Shaping a Nanobody Against ClpS

The helical site on ClpS, the ATP-dependent Clp protease adapter protein from Planctomycetia, mixes nonpolar side chains with charged ones. Covering the former releases ordered water, but covering the latter costs energy unless the binder supplies polar partners. Here the binder is a 112-residue nanobody. All structures and binding outcomes below are computed, with no measurements behind them.

Target sequence: MSSPAITLPKTRPEEQTDTRTKRQPPYAVILHNDDLSTMEFVVTVLRKVFGYTVEKCVQMMLEAHNQNRCVVWTGTMELAELKADQIISCGPDPDRADQGAEPLRVSVEPAA

Starting nanobody: EVQLVESGGGLVQAGGSLRLSCVASGITIGNNIMAWYRQPPGNERDWVATIVYDLKLYADSVKGRFTVSRDNAKNTLYLQMNSLEPEDTATYYCWDFKNKIWGQGTLVTVSS

Backbone model:
Amino acid sequence: MSSPAITLPKTRPEEQTDTRTKRQPPYAVILHNDDLSTMEFVVTVLRKVFGYTVEKCVQMMLEAHNQNRCVVWTGTMELAELKADQIISCGPDPDRADQGAEPLRVSVEPAA
Amino acid sequence: EVQLVESGGGLVQAGGSLRLSCVASGITIGNNIMAWYRQPPGNERDWVATIVYDLKLYADSVKGRFTVSRDNAKNTLYLQMNSLEPEDTATYYCWDFKNKIWGQGTLVTVSS
């Protein structure tokens, strides 16, 4: 375990700032499990928002069901927020609306 | 050695029916996500139907007319096509999403 050094400054400066453009870290759109909405509706929403193949949407839906969450998209924070809003804007599953279905539950989180 | 082989295509009059088969070898289709796609002459492949477990999804253009099914004992995927229309003319392909394998295709021609 190092202790605070009595000689703190270095004789050569380390780079403290940088003029290059810094990329934002990626953000993830997370689809959460939804036991009430039909599988057909989840697939329809993912296809509409992301344009993935049906099979990829099915895989993601099954992952959200089995693991309680699935990363469905990654990118910049602004685009992740837009994608999340697009999912919510699809509204509740009309086939389950009379049973209290709500819009699909999503969140935006740093991806790493 | 791993392959999917479609059969059952041919020439049929509008309003007719055909049953397509897709036999898998070298893999077990089991509960994999399996699909039918079609490629009309001079066009890109279009999604037709997907099956996973007992979930069946269809393109709007074929709902009520086509039925996807599988027989795991025969390692075979099926597409029953009823009330065929000239717009259904295409080469039909089966797709195994897990293994990323296409079949060779079977031609369906629907005449007026």

Numbering is sequential along each chain and follows no antibody scheme. Initially, binder residues I33, Y37, T50, W95 and F97 surround target E55, while W47, V52, L55 and L57 cover neighbouring surface. Each design is made from the best so far, the incumbent.

1. With I33L, T50H and F97Y installed, the nanobody is predicted to be a far inferior binder. In the incumbent, I33 contacts target E55, V58 and Q59, T50 hydrogen-bonds to E55, and F97 lies against E55 and Q59. The variant cannot be placed reliably on the target, so its contacts are unknown. The starting design stays.

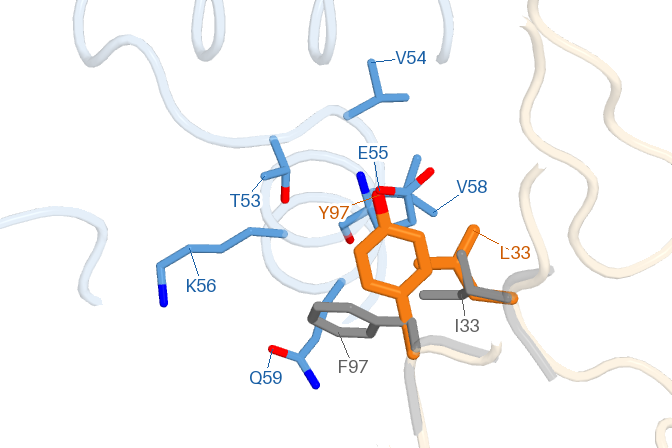
I33L and F97Y overlaid on the earlier pose near target T53, V54, E55, K56, V58 and Q59, with old side chains gray, new ones orange and target residues blue. Dashes in these pictures mark polar contacts in a single prediction; the text follows the consensus of the predictions, so the two can differ.

2. The I33Y, T50N variant is expected to bind much worse. No dependable binding geometry emerges. Tyrosine may crowd target V58 and Q59, and asparagine lacks the methyl group that threonine can offer target V54. Neither replacement is kept.

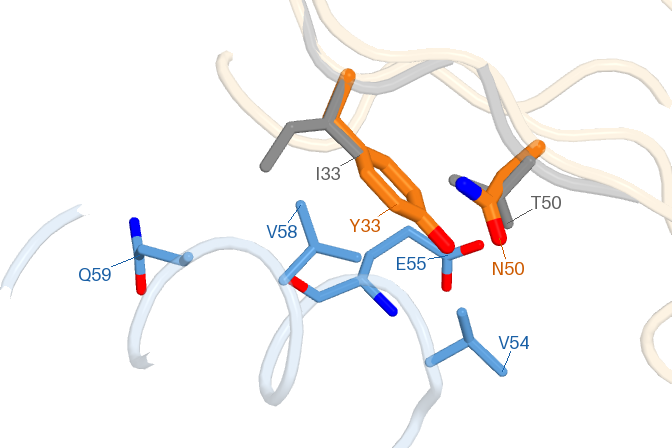
I33Y and T50N on the earlier pose, with target V54, E55, V58 and Q59.

3. Following I33N, A35V and L57V, predicted affinity falls sharply below the incumbent's. The pose is uncertain, but two nonpolar contacts may suffer: position 33 turns polar beside target V58, and position 57 shortens where leucine reaches target E40 and V43. The design is dropped.

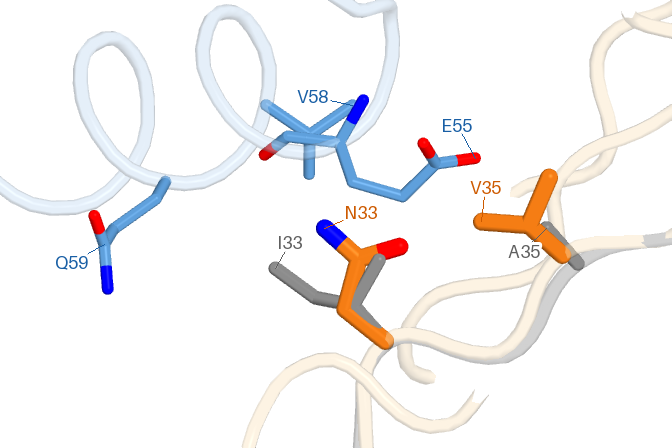
I33N and A35V on the earlier pose, with target E55, V58 and Q59.

4. With the incumbent as baseline, L57W and F97Y greatly lower modelled affinity. Both enlarge side chains already touching the target, at E40 and V43 and at E55 and Q59 respectively. Crowding is plausible, though no trustworthy complex confirms it, and the incumbent stands.

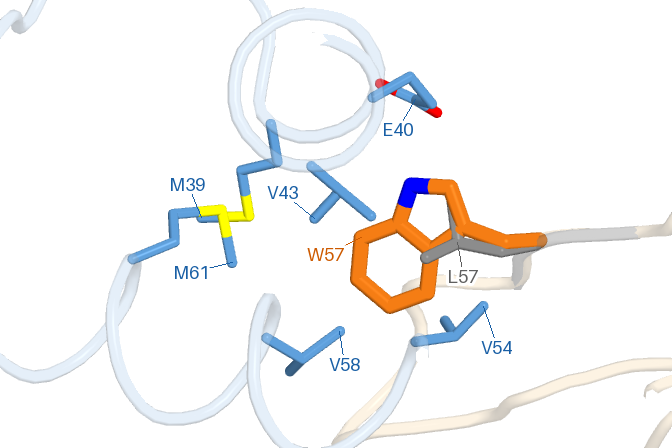
L57W on the earlier pose, with target M39, E40, V43, V54, V58 and M61.

5. A35S, D54E and F97S make predicted binding stronger. Where A35 only grazes target E55, S35 donates a hydrogen bond, although binder T50 loses its own bond to that glutamate. S97 keeps contact with E55 but gives up target Q59, and binder position 54 has no lasting contact before or after. A better-placed hydroxyl may explain the gain, but no replacement is isolated. All three carry forward.

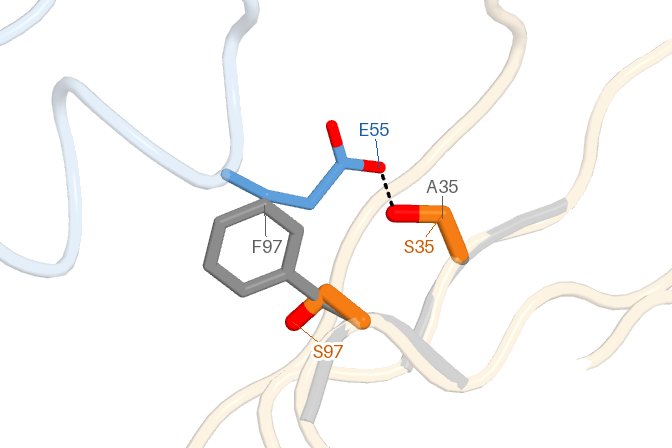
F97S and A35S beside target E55, with the old binder laid onto the new pose.

6. Variant S35F, V52I, S97Q has much lower computed affinity than the new incumbent. Phenylalanine cannot supply serine's hydrogen bond to target E55, and isoleucine adds bulk where V52 meets target V58 and L62. Without a credible pose, the cause remains open. The incumbent is unchanged.

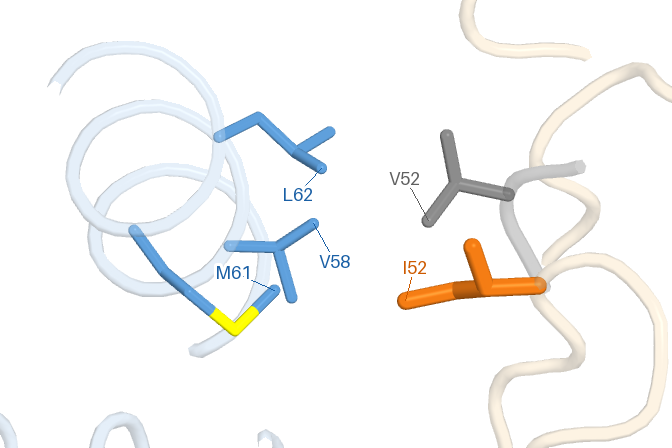
V52I with target V58, M61 and L62.

7. With S35Y, L57W and S97K installed, the design is predicted to be far inferior. Its placement is unresolved. Tyrosine and lysine could in principle partner target E55, but may be too long for sites occupied by serines, and tryptophan may again crowd target V43. None is retained.

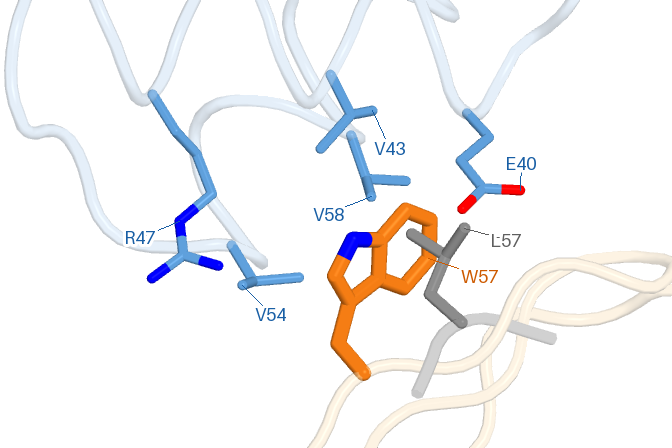
L57W with target E40, V43, R47, V54 and V58.

8. The I33L, S35A, S97G variant is expected to bind much worse. It finds no convincing orientation and is set aside. Two hydroxyls disappear from around target E55, while leucine, though equal in size to isoleucine, branches differently and may fit target V58 less well.

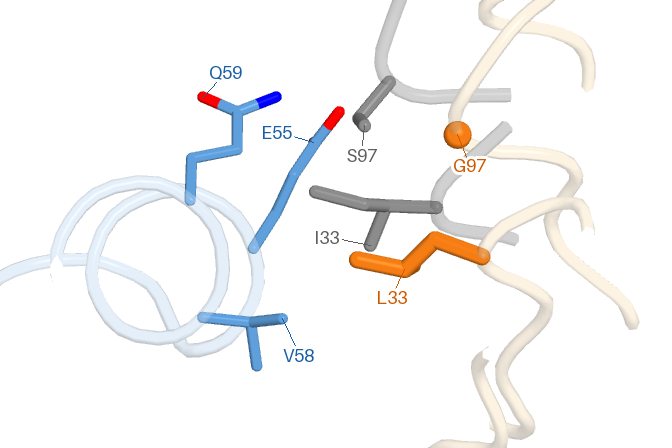
I33L and S97G with target E55, V58 and Q59.

9. After S35A, K98E and K100D, modelled affinity drops steeply relative to the incumbent. The complex is poorly defined. Neither binder lysine holds a steady target contact, which points to the loss of the S35 bond to target E55. However, two charge reversals could also repel the site's glutamates. The incumbent remains.

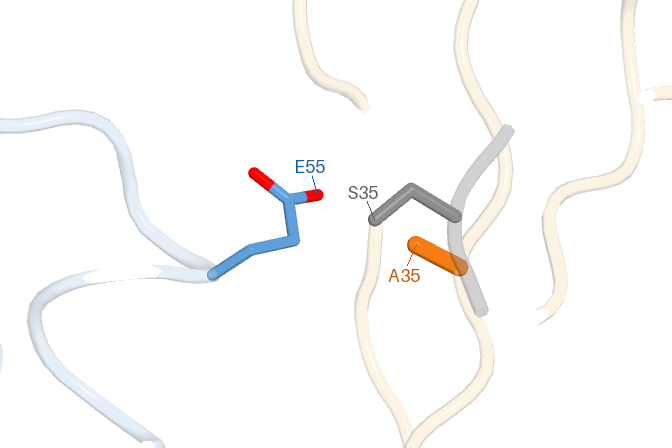
S35A beside target E55.

10. Against the incumbent, I33H and L55Y greatly lower predicted affinity. Both put polar aromatic rings where aliphatic side chains meet nonpolar target residues, V58 for I33 and M39 for L55. A poorer fit is only an inference, since no reliable pose results. Both are discarded.

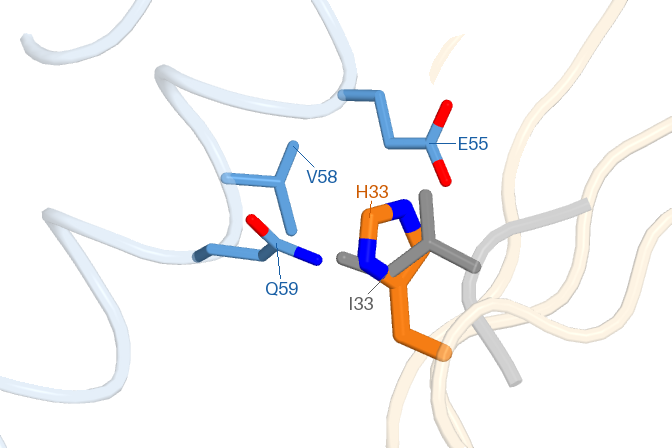
I33H with target E55, V58 and Q59.

11. I33L, S35A and K100D make computed binding much weaker. The new contacts cannot be assigned. Like design 8, this one reshapes the side chain facing target V58 and removes a hydrogen-bond donor to target E55, suggesting a shared cause. It is not adopted.

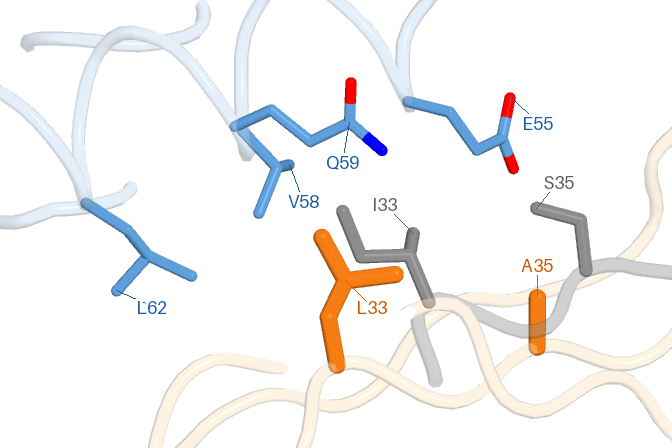
I33L and S35A with target E55, V58, Q59 and L62.

12. Variant T28I, W95Y has higher predicted affinity than the incumbent. Y95 rests against target E55 as tryptophan does, with a smaller ring, and neither T28 nor I28 makes a persistent contact. Elsewhere, binder framework residue K63 gains a salt bridge to target E40. That pairing may help, though the contacts do not show how either replacement produces it. This design becomes the incumbent.

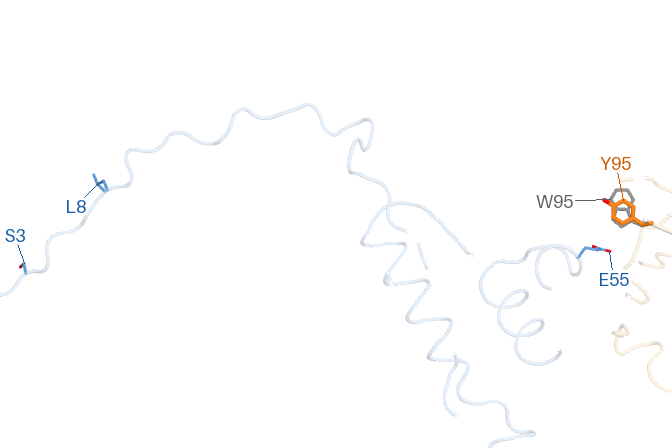
W95Y with target S3, L8 and E55.

13. With L55I and L57T installed, the nanobody is modelled as a far inferior binder. It has no well-supported pose. The incumbent's leucines cover target M39, E40 and V43, and side chains that branch nearer the backbone may not reach as well. Both leucines stay.

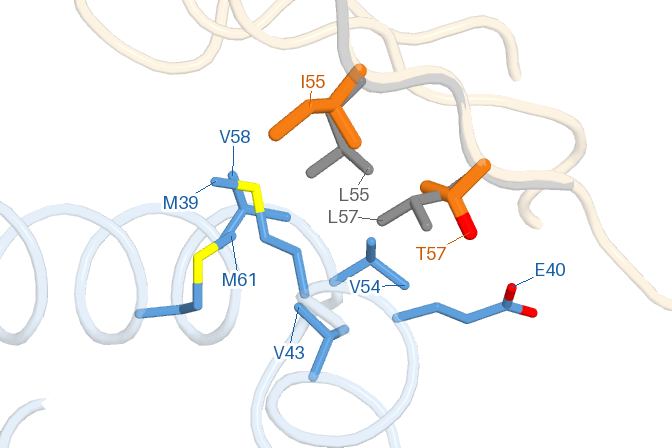
L57T and L55I on the earlier pose, with target M39, E40, V43, V54, V58 and M61.

14. The Y95L, K98T, K100D variant is expected to bind better. L95 only brushes target E55, and binder positions 98 and 100 still lack steady partners, so the contacts do not explain the gain. The result does suggest that K100D alone is not what undermines designs 9 and 11. All three replacements carry forward.

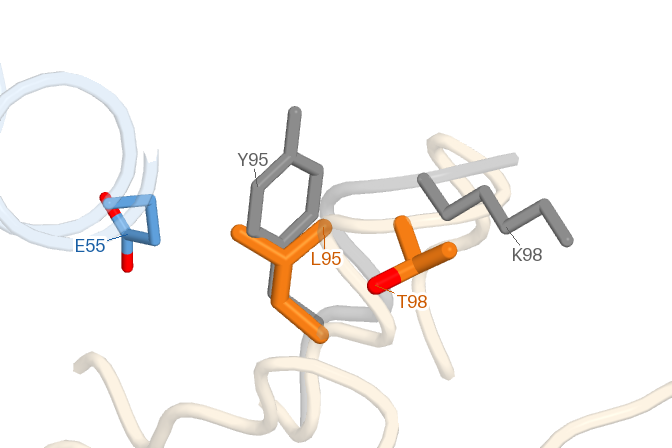
Y95L and K98T with target E55.

15. Following L55T, L57E and S97Q, predicted affinity decreases greatly from the incumbent's. The binding geometry is uncertain. Threonine offers target M39 less nonpolar surface, and E57 would bring a like charge near target E40 while replacing the leucine that covers V43. The incumbent holds.

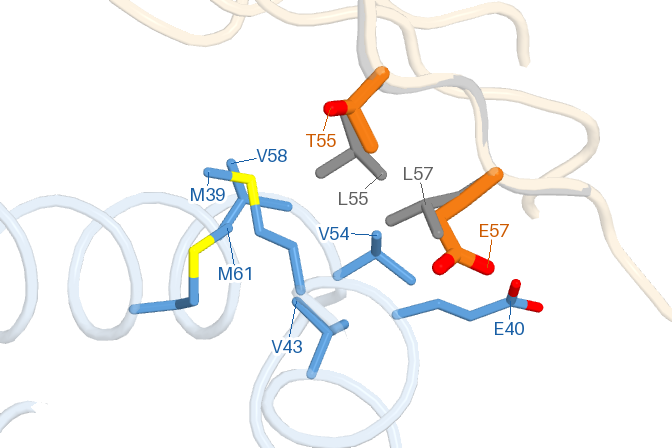
L57E and L55T on the earlier pose, with target M39, E40, V43, V54, V58 and M61.

16. With the incumbent as baseline, S35E, Y53Q and S97A sharply lower computed affinity. No clear pose survives. Exchanging a hydrogen-bond donor for a carboxylate beside target E55 probably creates repulsion, though changing binder S97, or Y53 with its slight contact to target L62, may also contribute. None is kept.

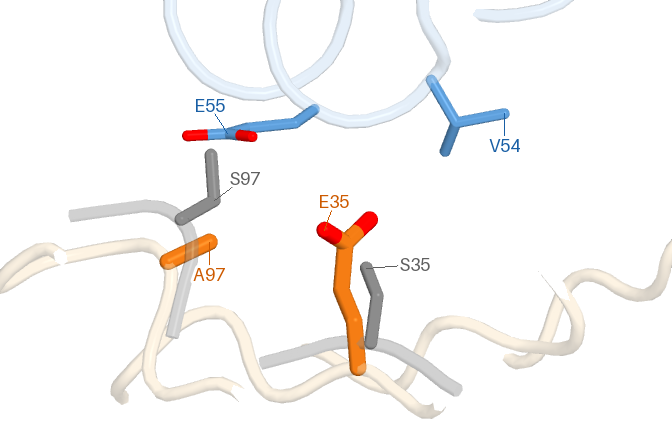
S35E and S97A with target V54 and E55.

17. I33Y, S35A and S97Y make predicted binding much weaker. Y33 touches target V58 and L62 but leaves E55 and Q59, and A35 loses the hydrogen bond to E55, although Y97 still meets that glutamate. Binder Y53 gains contacts with target M39, L62 and H65, while binder Y37, W47 and V52 lose their packing against E55, R47 and V58 respectively. The interface appears to shift, and the new contacts seem not to repay the losses. The incumbent is retained.

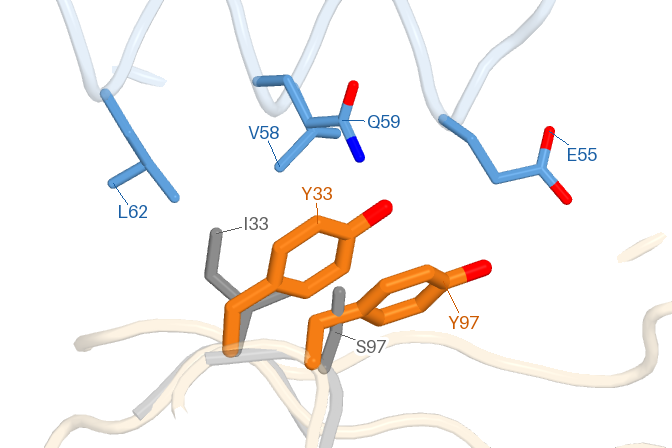
I33Y and S97Y with target E55, V58, Q59 and L62, the old binder laid onto the new pose.

The best overall is design 14, which carries T28I, A35S, D54E, W95L, F97S, K98T and K100D. It is predicted to bind far better than the starting nanobody, and its interface is modelled with confidence.

Final sequence: EVQLVESGGGLVQAGGSLRLSCVASGIIIGNNIMSWYRQPPGNERDWVATIVYELKLYADSVKGRFTVSRDNAKNTLYLQMNSLEPEDTATYYCLDSTNDIWGQGTLVTVSS

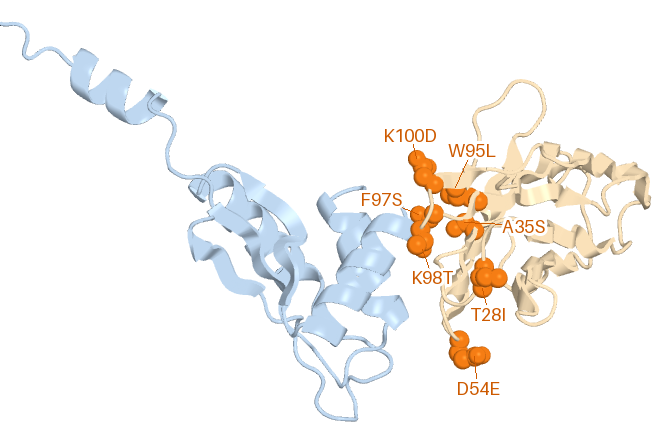
The final complex, with the target pale blue, the binder pale orange and side chains that differ from the start as orange spheres.

The predictions favor a binder that gives target E55 hydroxyl partners, at S35 and Y37, and covers the surrounding helices with closely fitting, mostly nonpolar side chains. Binder I33 and V52 cover target V58, with V52 also reaching L62. Binder W47 and T50 meet target V54, L55 meets M39, and L57 meets V43 and E40, which also pairs with binder K63. Positions 95 and 97 need no aromatic ring, as leucine and serine serve there.

The predictions disfavor designs that remove the serine at 35 or put bulk or negative charge there, and those that reshape I33, L55 or L57, even conservatively. Because every design combines replacements, these preferences describe patterns across designs rather than the effects of single residues.